The target is a DUF2493 domain-containing protein from Bacillaceae: MVRVIIAGSRTFKDYDLLERETIDFLKDYRPSQVEVVSGTAEGADLLGEEFAKKKGCKIKRFFPNWDNLGKTAGYIRNGEMARYADKCIVFWNCISRGSEQMINIATREGLDLKVVKY

The starting binder is a 126-residue nanobody: QVQLQESGGGLVQAGGSLRLSCAASGNGYYINSMGWYRQAPGKERELVASITTRDVAIYADSVKGRFTISRDNAKNTVYLQMNSLKPEDTAVYYCAAVARERPPDPGDPGPRERYWGQGTQVTVSS

A model of the two together, with the target as the first chain:
Amino acid sequence: MVRVIIAGSRTFKDYDLLERETIDFLKDYRPSQVEVVSGTAEGADLLGEEFAKKKGCKIKRFFPNWDNLGKTAGYIRNGEMARYADKCIVFWNCISRGSEQMINIATREGLDLKVVKY
Amino acid sequence: QVQLQESGGGLVQAGGSLRLSCAASGNGYYINSMGWYRQAPGKERELVASITTRDVAIYADSVKGRFTISRDNAKNTVYLQMNSLKPEDTAVYYCAAVARERPPDPGDPGPRERYWGQGTQVTVSS
């Protein structure tokens, strides 16, 4: 099972771009071999879940622990995802700090990382 | 096994430059990323810079604007260009690679592991 994080800005709405770039990024795998890893945020995370449902991929969700970790919950959740996954694709408006952080974490952890700037 | 061979360390005056090189070898492995860590006496090893096979690079705050990481895909080699060196940059610099063994089934990748070089001394005199 190849595990791919699909992440990006909370305002990302372009499903067609996500689908095209993610199909290319995963071109060596059948959908049955893919588990989409979602941080459950709005925007790119949820569109990534939609991609998984439409293509028949498995979904693994990581929920931030807002109640116990407050503002650092998203950062910690992103680290958990990076340690779990094999690949990461980020749709980034070049402004979002959360997406930039995901890029930095994935780079440090040595994931196969693709950044799609829009 | 992934083996890493560093070169390019040495003694340099403050304000000077050095270029570190690291070549990776390992039959049967894929290298996901390569980078540089450093360790000064009495301190913990810290990340300096890292780069992926898709040329996404990150840097420690203390070296941004002075150091540049680059890679040569054809040779599995990374370089660290270190400009405007300061005495605080004095450390043993370790090449690191994150790699995995080439799996029999590409849909079932094995675990990622981090491999280390032997280290090269960089000394910056005031």
């Amino acid at each position: 099972m190849v595990r791919v994080i699909i992440a990006g800005s909370r305002t990302f709405k372009d499903y067609d771009l996500l689908e095209r770039e993610t199909i290319d990024f995963l071109k060596d795998y059948r959908p049955s071999q893919v588990e989409v890893v979602s941080g459950t945020a709005e925007g790119a995370d949820l569109l990534g879940e939609e991609f998984a449902k439409k293509k028949g991929c498995k979904i693994k969700r990581f929920f931030p622990n807002w109640d116990n970790l407050g503002k650092t919950a998203g950062y910690i959740r992103n680290g958990e995802m990076a340690r779990y996954a094999d690949k990461c694709i980020v749709f980034w408006n070049c402004i979002s700090r959360g997406s930039e952080q995901m890029i930095n974490i994935a780079t440090r952890e040595g994931l196969d990382l693709k950044v799609v700037k829009y | 096994q992934v083996q890493l061979q560093e070169s390019g360390g040495g003694l340099v005056q403050a304000g000077g430059s050095l270029r570190l090189s690291c070549a990776a070898s390992g039959n049967g492995y894929y290298i996901n990323s390569m980078g540089w860590y450093r360790q000064a006496p009495g301190k913990e090893r810290e990340l300096v810079a890292s780069i992926t096979t898709r040329d996404v690079a990150i840097y420690a705050d203390s070296v941004k604007g002075r150091f540049t990481i680059s890679r040569d895909n054809a040779k599995n080699t990374v370089y660290l260009q270190m400009n405007s060196l300061k005495p605080e940059d004095t450390a043993v610099y370790y090449c690191a690679a994150v790699a995995r063994e080439r799996p029999p089934d590409p849909g079932d990748p094995g675990p990622r592991e981090r491999y280390w070089g032997q280290g090269t001394q960089v000394t910056v005199s005031s």

The site spans a target helix carrying Asn104, Thr107 and Arg108, the turn at Gly110, and the strand from Asp112 to Val115. It also takes in Phe25, Tyr29, Gln33, the stretch from Ala82 to Lys87, and the N-terminus. The binder's CDR2 lies against the helix and strand, CDR1 meets the turn, and CDR3 reaches as far as target Met1.

Residues are numbered sequentially along each chain, not by an antibody scheme. All structures and binding effects here are computed, not measured in a laboratory. Each variant is made from and compared with the reference, the best design so far.

## Thr52 to Asn

The Thr52 to Asn substitution in CDR2 is predicted to be roughly neutral for affinity. Threonine rests against target Thr107, whereas asparagine hydrogen-bonds to the backbone of target Leu113. One contact appears to compensate for the other, and the reference keeps threonine.

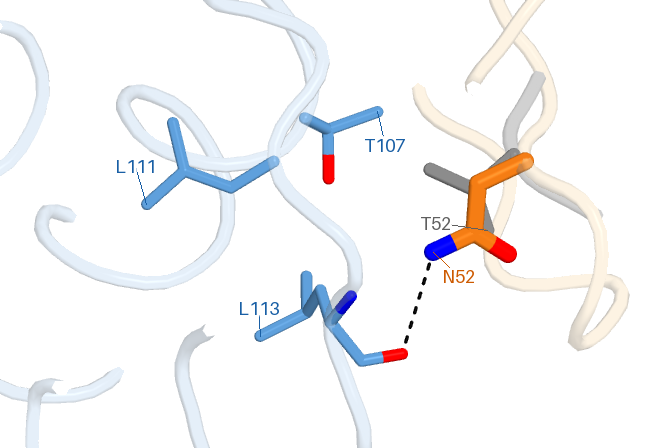
Thr52 to Asn, with the old side chain gray, the new one orange, and target Thr107, Leu111 and Leu113 blue. Each close-up shows one of several predicted models, with close polar atoms joined by dashes; the text counts only contacts that most of the models share.

## Pro106 to Ser

What Pro106 to Ser does is reduce predicted binding. This CDR3 proline only grazes target Tyr29, and serine finds no lasting contact. The ring may supply a little nonpolar surface or help shape the loop, and it stays.

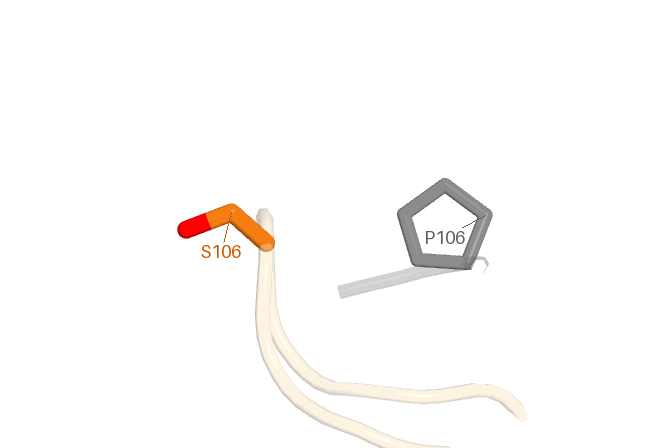
Pro106 to Ser, with the old binder laid onto the new pose and no target residue close enough to draw.

## Pro106 to Asp

Relative to the reference, Pro106 to Asp seems to disfavor complex formation in the model. Aspartate also fails to engage the target, and neighboring Gly107 loses its backbone hydrogen bond to target Met1. Position 106 may therefore influence how the adjacent backbone is presented. The change is dropped.

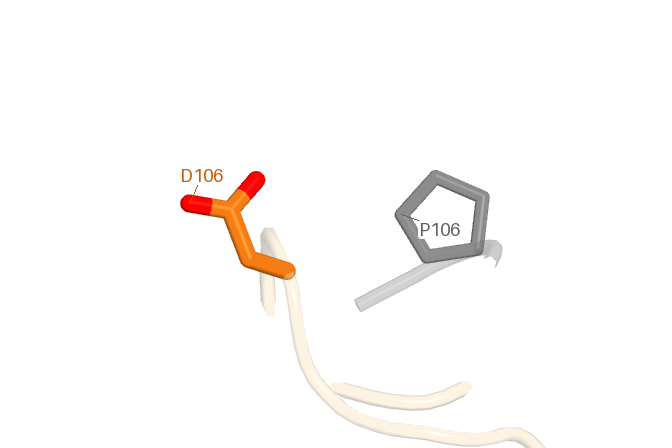
Pro106 to Asp, with the old binder laid onto the new pose and no target residue within drawing range.

## Arg54 to Glu, Pro106 to Trp

With Arg54 to Glu and Pro106 to Trp, predicted affinity is far lower than the reference's. The variant cannot be placed reliably on the target and is discarded. In the reference, CDR2's Arg54 forms a salt bridge with target Asp112 and lies against Phe25 and Lys114, despite the target's positive Lys87 nearby. Glutamate could repel Asp112, but the bulky tryptophan may also disturb CDR3.

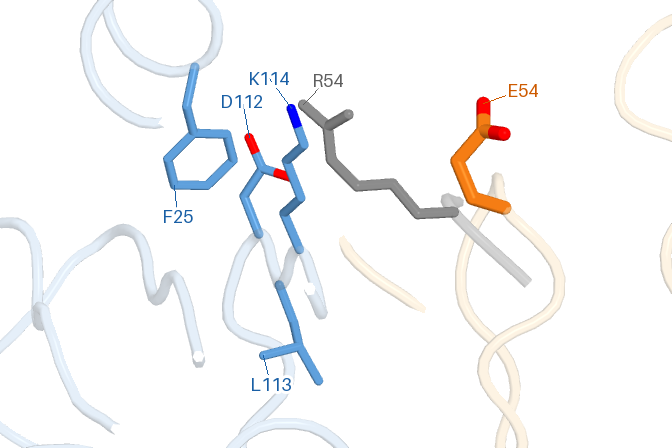
Arg54 to Glu, overlaid on the earlier pose beside target Phe25, Asp112, Leu113 and Lys114.

## Ile58 to Pro

The binding prediction for Ile58 to Pro is a large loss. This CDR2 isoleucine covers Asn104, Thr107 and Arg108 on the target helix, and with proline no dependable complex emerges. Proline lacks a backbone NH and fits poorly in strands, so it may distort this part of the binder. Isoleucine stays.

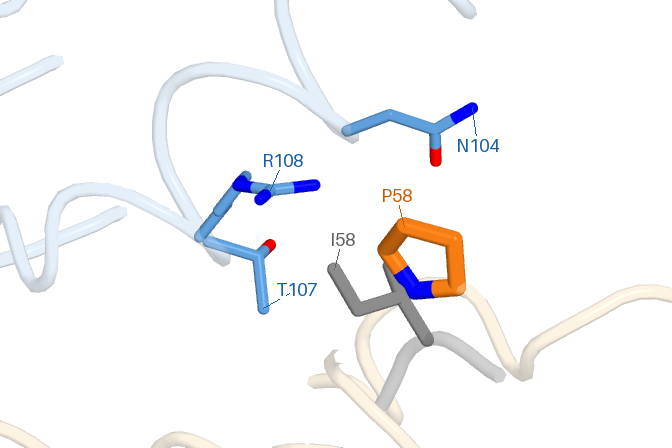
Ile58 to Pro, overlaid on the earlier pose beside target Asn104, Thr107 and Arg108.

## Arg100 to His

The Arg100 to His substitution in CDR3 is about neutral for computed affinity. Arginine's salt bridge with target Asp86 disappears, and the shorter, mostly uncharged histidine makes no stable contact in its place. That bridge apparently contributes little, as is common when water competes for the charges. The reference is unchanged.

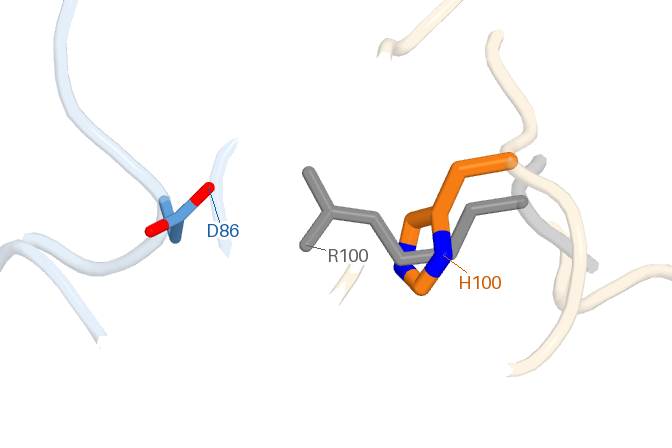
Arg100 to His, shown with target Asp86.

## Pro103 to Thr, Gly107 to Ala

Together, Pro103 to Thr and Gly107 to Ala in CDR3 boost predicted binding. Position 103 has no persistent target contact before or after. Ala107 keeps glycine's backbone hydrogen bond to target Met1, adds one to Val2, and nestles against the target's Tyr29 and Gln33.

Alanine's methyl group offers packing surface and restricts the backbone, which makes it the likelier contributor, although neither change is tested alone. Both enter the reference.

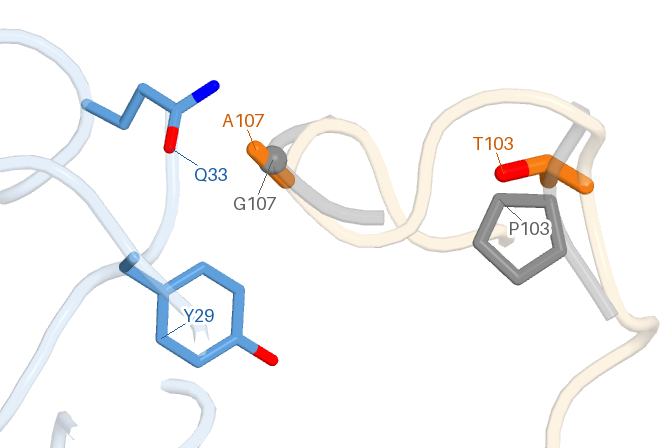
Gly107 to Ala and Pro103 to Thr, shown with target Tyr29 and Gln33.

## Thr52 to Ile, Ala107 to Gly

Relative to the new reference, Thr52 to Ile with Ala107 to Gly strongly disfavors the modelled complex. No trustworthy arrangement is found, and neither change is kept. Glycine removes the methyl that meets target Tyr29 and Gln33, yet the starting design docks with glycine there. Isoleucine may therefore add trouble of its own, perhaps by crowding target Thr107.

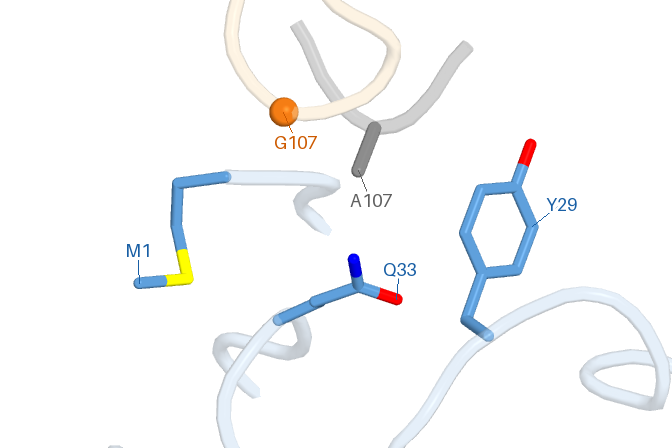
Ala107 to Gly, overlaid on the earlier pose beside target Met1, Tyr29 and Gln33.

## Ser50 to Gly, Thr52 to Lys

The variant carrying Ser50 to Gly and Thr52 to Lys has far lower predicted affinity. Its placement is uncertain, and it is set aside. Both original CDR2 residues face target Thr107, serine only lightly. A long, charged lysine may not fit where threonine does, while glycine could loosen the binder's strand.

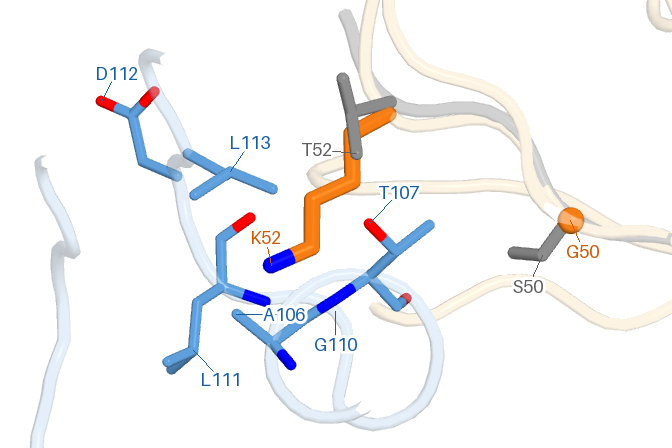
Thr52 to Lys and Ser50 to Gly, overlaid on the earlier pose near target Thr107, Gly110, Asp112 and Leu113.

## Asn32 to His

The computed verdict on Asn32 to His in CDR1 is a large loss of binding. Asparagine hydrogen-bonds to the backbone of target Gly110, whereas histidine merely brushes Gly110 and Asp112. New contact between binder Val56 and target Val115 does not compensate. The larger ring may fit the turn poorly, and asparagine is retained.

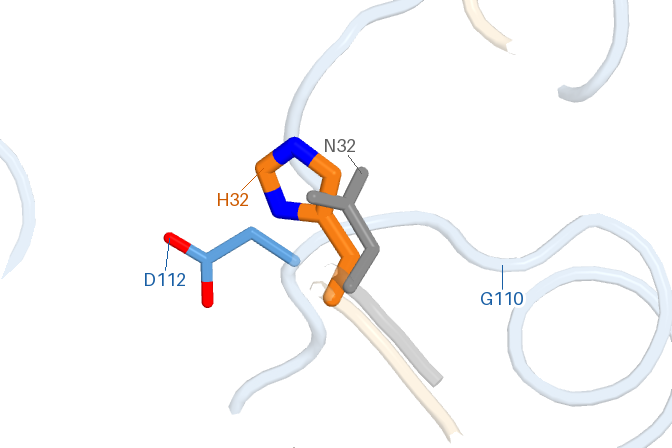
Asn32 to His, shown with target Gly110 and Asp112.

## Glu101 to Arg, Arg114 to Asp

The CDR3 substitutions Glu101 to Arg and Arg114 to Asp are together about neutral for predicted affinity. Position 101 engages the target in neither form, and Asp114 gives up arginine's hydrogen bond to the backbone of target Arg108. Added packing may offset this: binder Asn32, Val56 and Val98 now meet target Gly110, Val115 and Glu109, respectively. The reference stands.

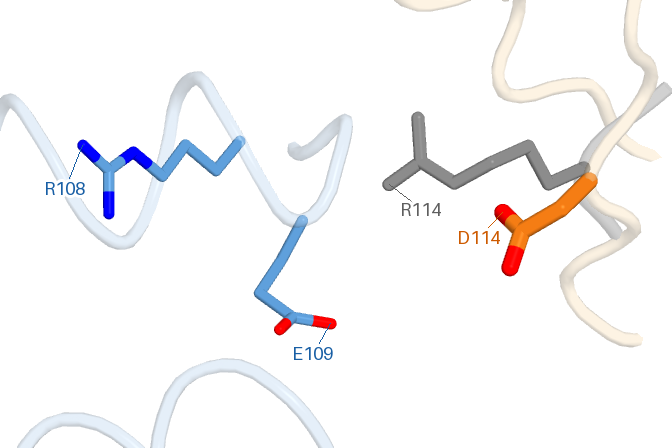
Arg114 to Asp, shown with target Arg108 and Glu109.

## Tyr30 to Ile, Ile58 to Leu

What Tyr30 to Ile and Ile58 to Leu do together is boost modelled binding. Position 30 in CDR1 has no steady partner either way, and leucine covers the same target residues as isoleucine: Asn104, Thr107 and Arg108. Elsewhere, binder Val56 gains contact with target Val115, and binder Pro109 settles against target Asp86 as Arg100's salt bridge to it is lost.

The interface seems to resettle, but the contacts do not reveal which change is responsible. Both are carried forward.

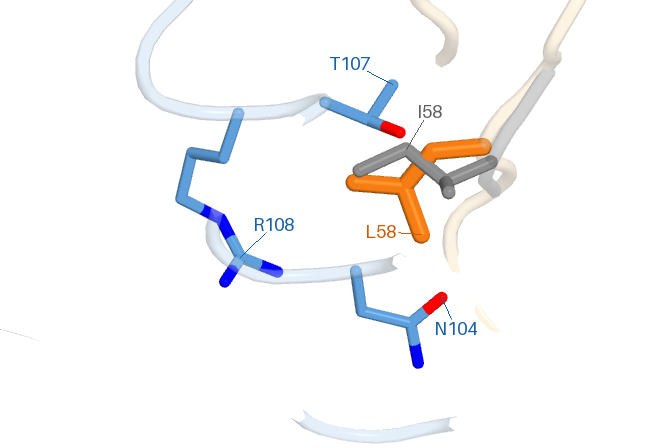
Ile58 to Leu, shown with target Asn104, Thr107 and Arg108.

## Ser33 to Thr

Relative to the reference, Ser33 to Thr in CDR1 is predicted to favor complex formation. Serine only skims target Thr107 and Gly110, while threonine packs against Thr107 and hydrogen-bonds to its backbone. The extra methyl plausibly fills space and orients the hydroxyl. The change is kept, even though binder Asn32 loses its hydrogen bond to target Gly110 and binder Leu58 its packing against Thr107.

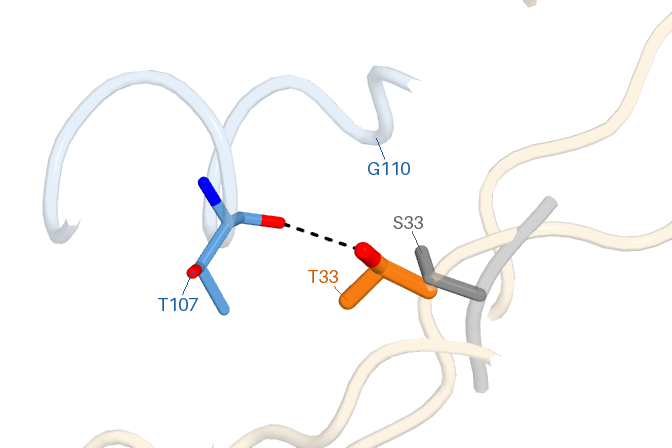
Ser33 to Thr, shown with target Thr107 and Gly110.

## Pro106 to Val

The Pro106 to Val variant's predicted affinity is about the same as the reference's. Valine, like proline, just grazes target Tyr29. Since serine and aspartate fare worse in an earlier background, a nonpolar residue with limited flexibility may be what suits this position. Proline remains.

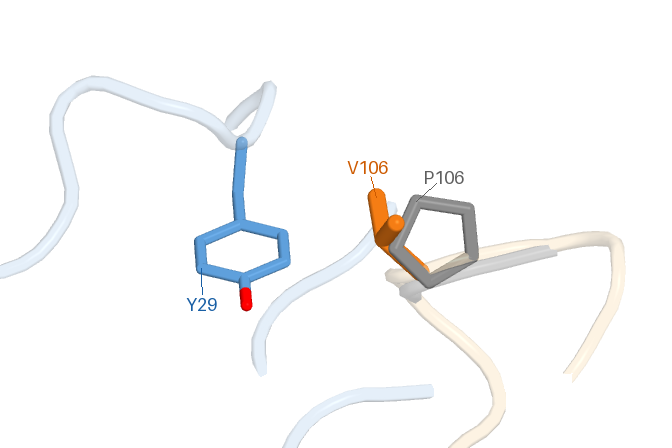
Pro106 to Val, shown with target Tyr29.

## Asp108 to Glu

The binding prediction for Asp108 to Glu in CDR3 is essentially no change. Aspartate hardly reaches target Met1, while the longer glutamate hydrogen-bonds to its backbone. The cost of ordering a flexible side chain may cancel that benefit, and the change is not adopted.

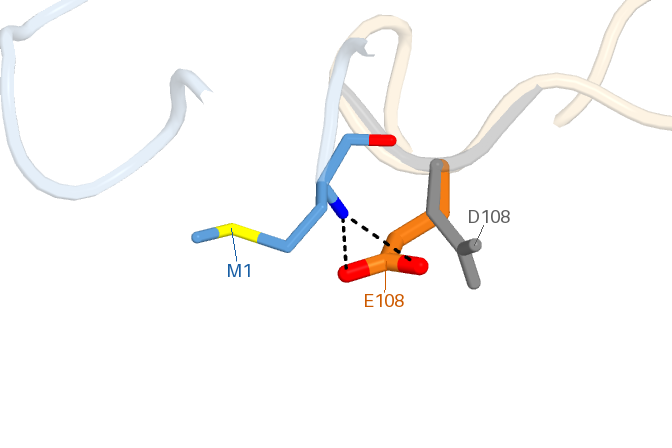
Asp108 to Glu, shown with target Met1.

## Arg54 to Asn, Val98 to Asn

The Arg54 to Asn and Val98 to Asn substitutions sharply reduce predicted affinity. The model finds no convincing complex, and both are dropped. Asn54 lacks the charge for a salt bridge with target Asp112, while Asn98 puts a polar amide where CDR3's valine rests on target Gly110. Either or both could be responsible.

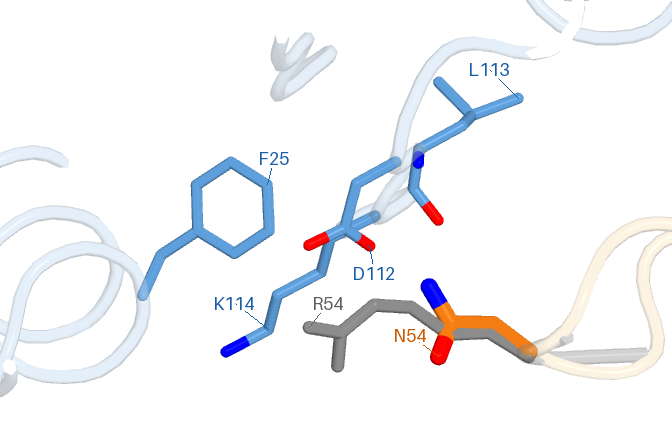
Arg54 to Asn, overlaid on the earlier pose beside target Phe25, Asp112, Leu113 and Lys114.

## Thr33 to Tyr, Val98 to Phe

What Thr33 to Tyr and Val98 to Phe do is greatly reduce expected binding. The variant has no well-defined docking and is rejected. In the reference, Thr33 and Val98 sit directly against target Thr107 and Gly110, respectively, which probably leaves too little room for a pair of aromatic rings.

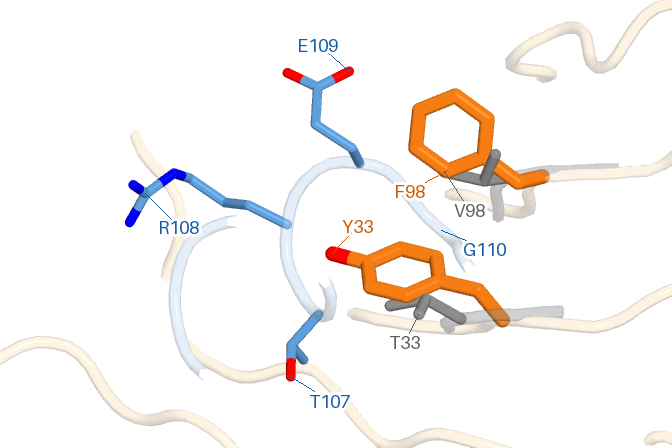
Val98 to Phe and Thr33 to Tyr, shown with target Thr107, Arg108, Glu109 and Gly110.

## The final design

The best design combines Tyr30 to Ile, Ser33 to Thr, Ile58 to Leu, Pro103 to Thr and Gly107 to Ala. It is predicted to bind far better than the start, with a confidently modelled interface.

Its sequence is: QVQLQESGGGLVQAGGSLRLSCAASGNGYIINTMGWYRQAPGKERELVASITTRDVALYADSVKGRFTISRDNAKNTVYLQMNSLKPEDTAVYYCAAVARERTPDPADPGPRERYWGQGTQVTVSS

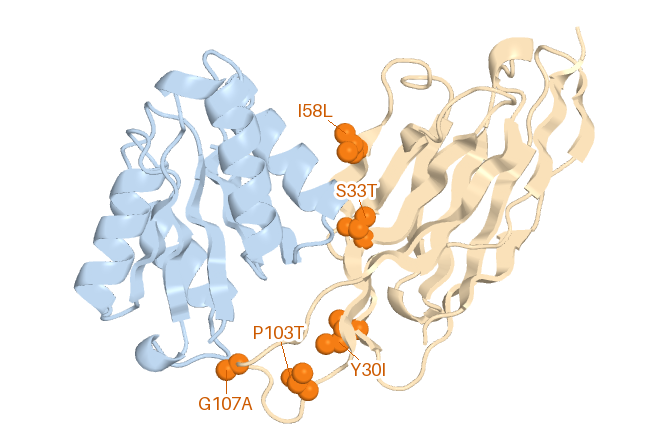
The final complex, with the target pale blue, the binder pale orange, and side chains that differ from the start as orange spheres.

## What this target wants

Against the target's helix and turn, the predictions favor modestly sized binder side chains: Asn32, Thr33, threonine or asparagine at 52, and aliphatic Leu58 and Val98. Along the target's strand, they favor nonpolar Val56 against Leu113 and Val115, and positive Arg54 paired with Asp112, although that arginine is never changed alone.

Much of the modelled recognition uses the target's backbone. Binder Ala107 pairs with target Met1 and Val2, ideally with proline or valine at binder position 106. Binder Arg112, never varied, bonds to the backbone of target Ala82, Ala85 and Glu109. The polar contacts of binder Arg100 and Arg114 appear dispensable.

In the binder, the predictions argue against histidine at 32, proline at 58, and serine or aspartate at 106. Less certainly, because the changes come in pairs, they also argue against replacing Arg54, isoleucine or lysine at 52, asparagine at 98, and aromatic bulk at 33 and 98.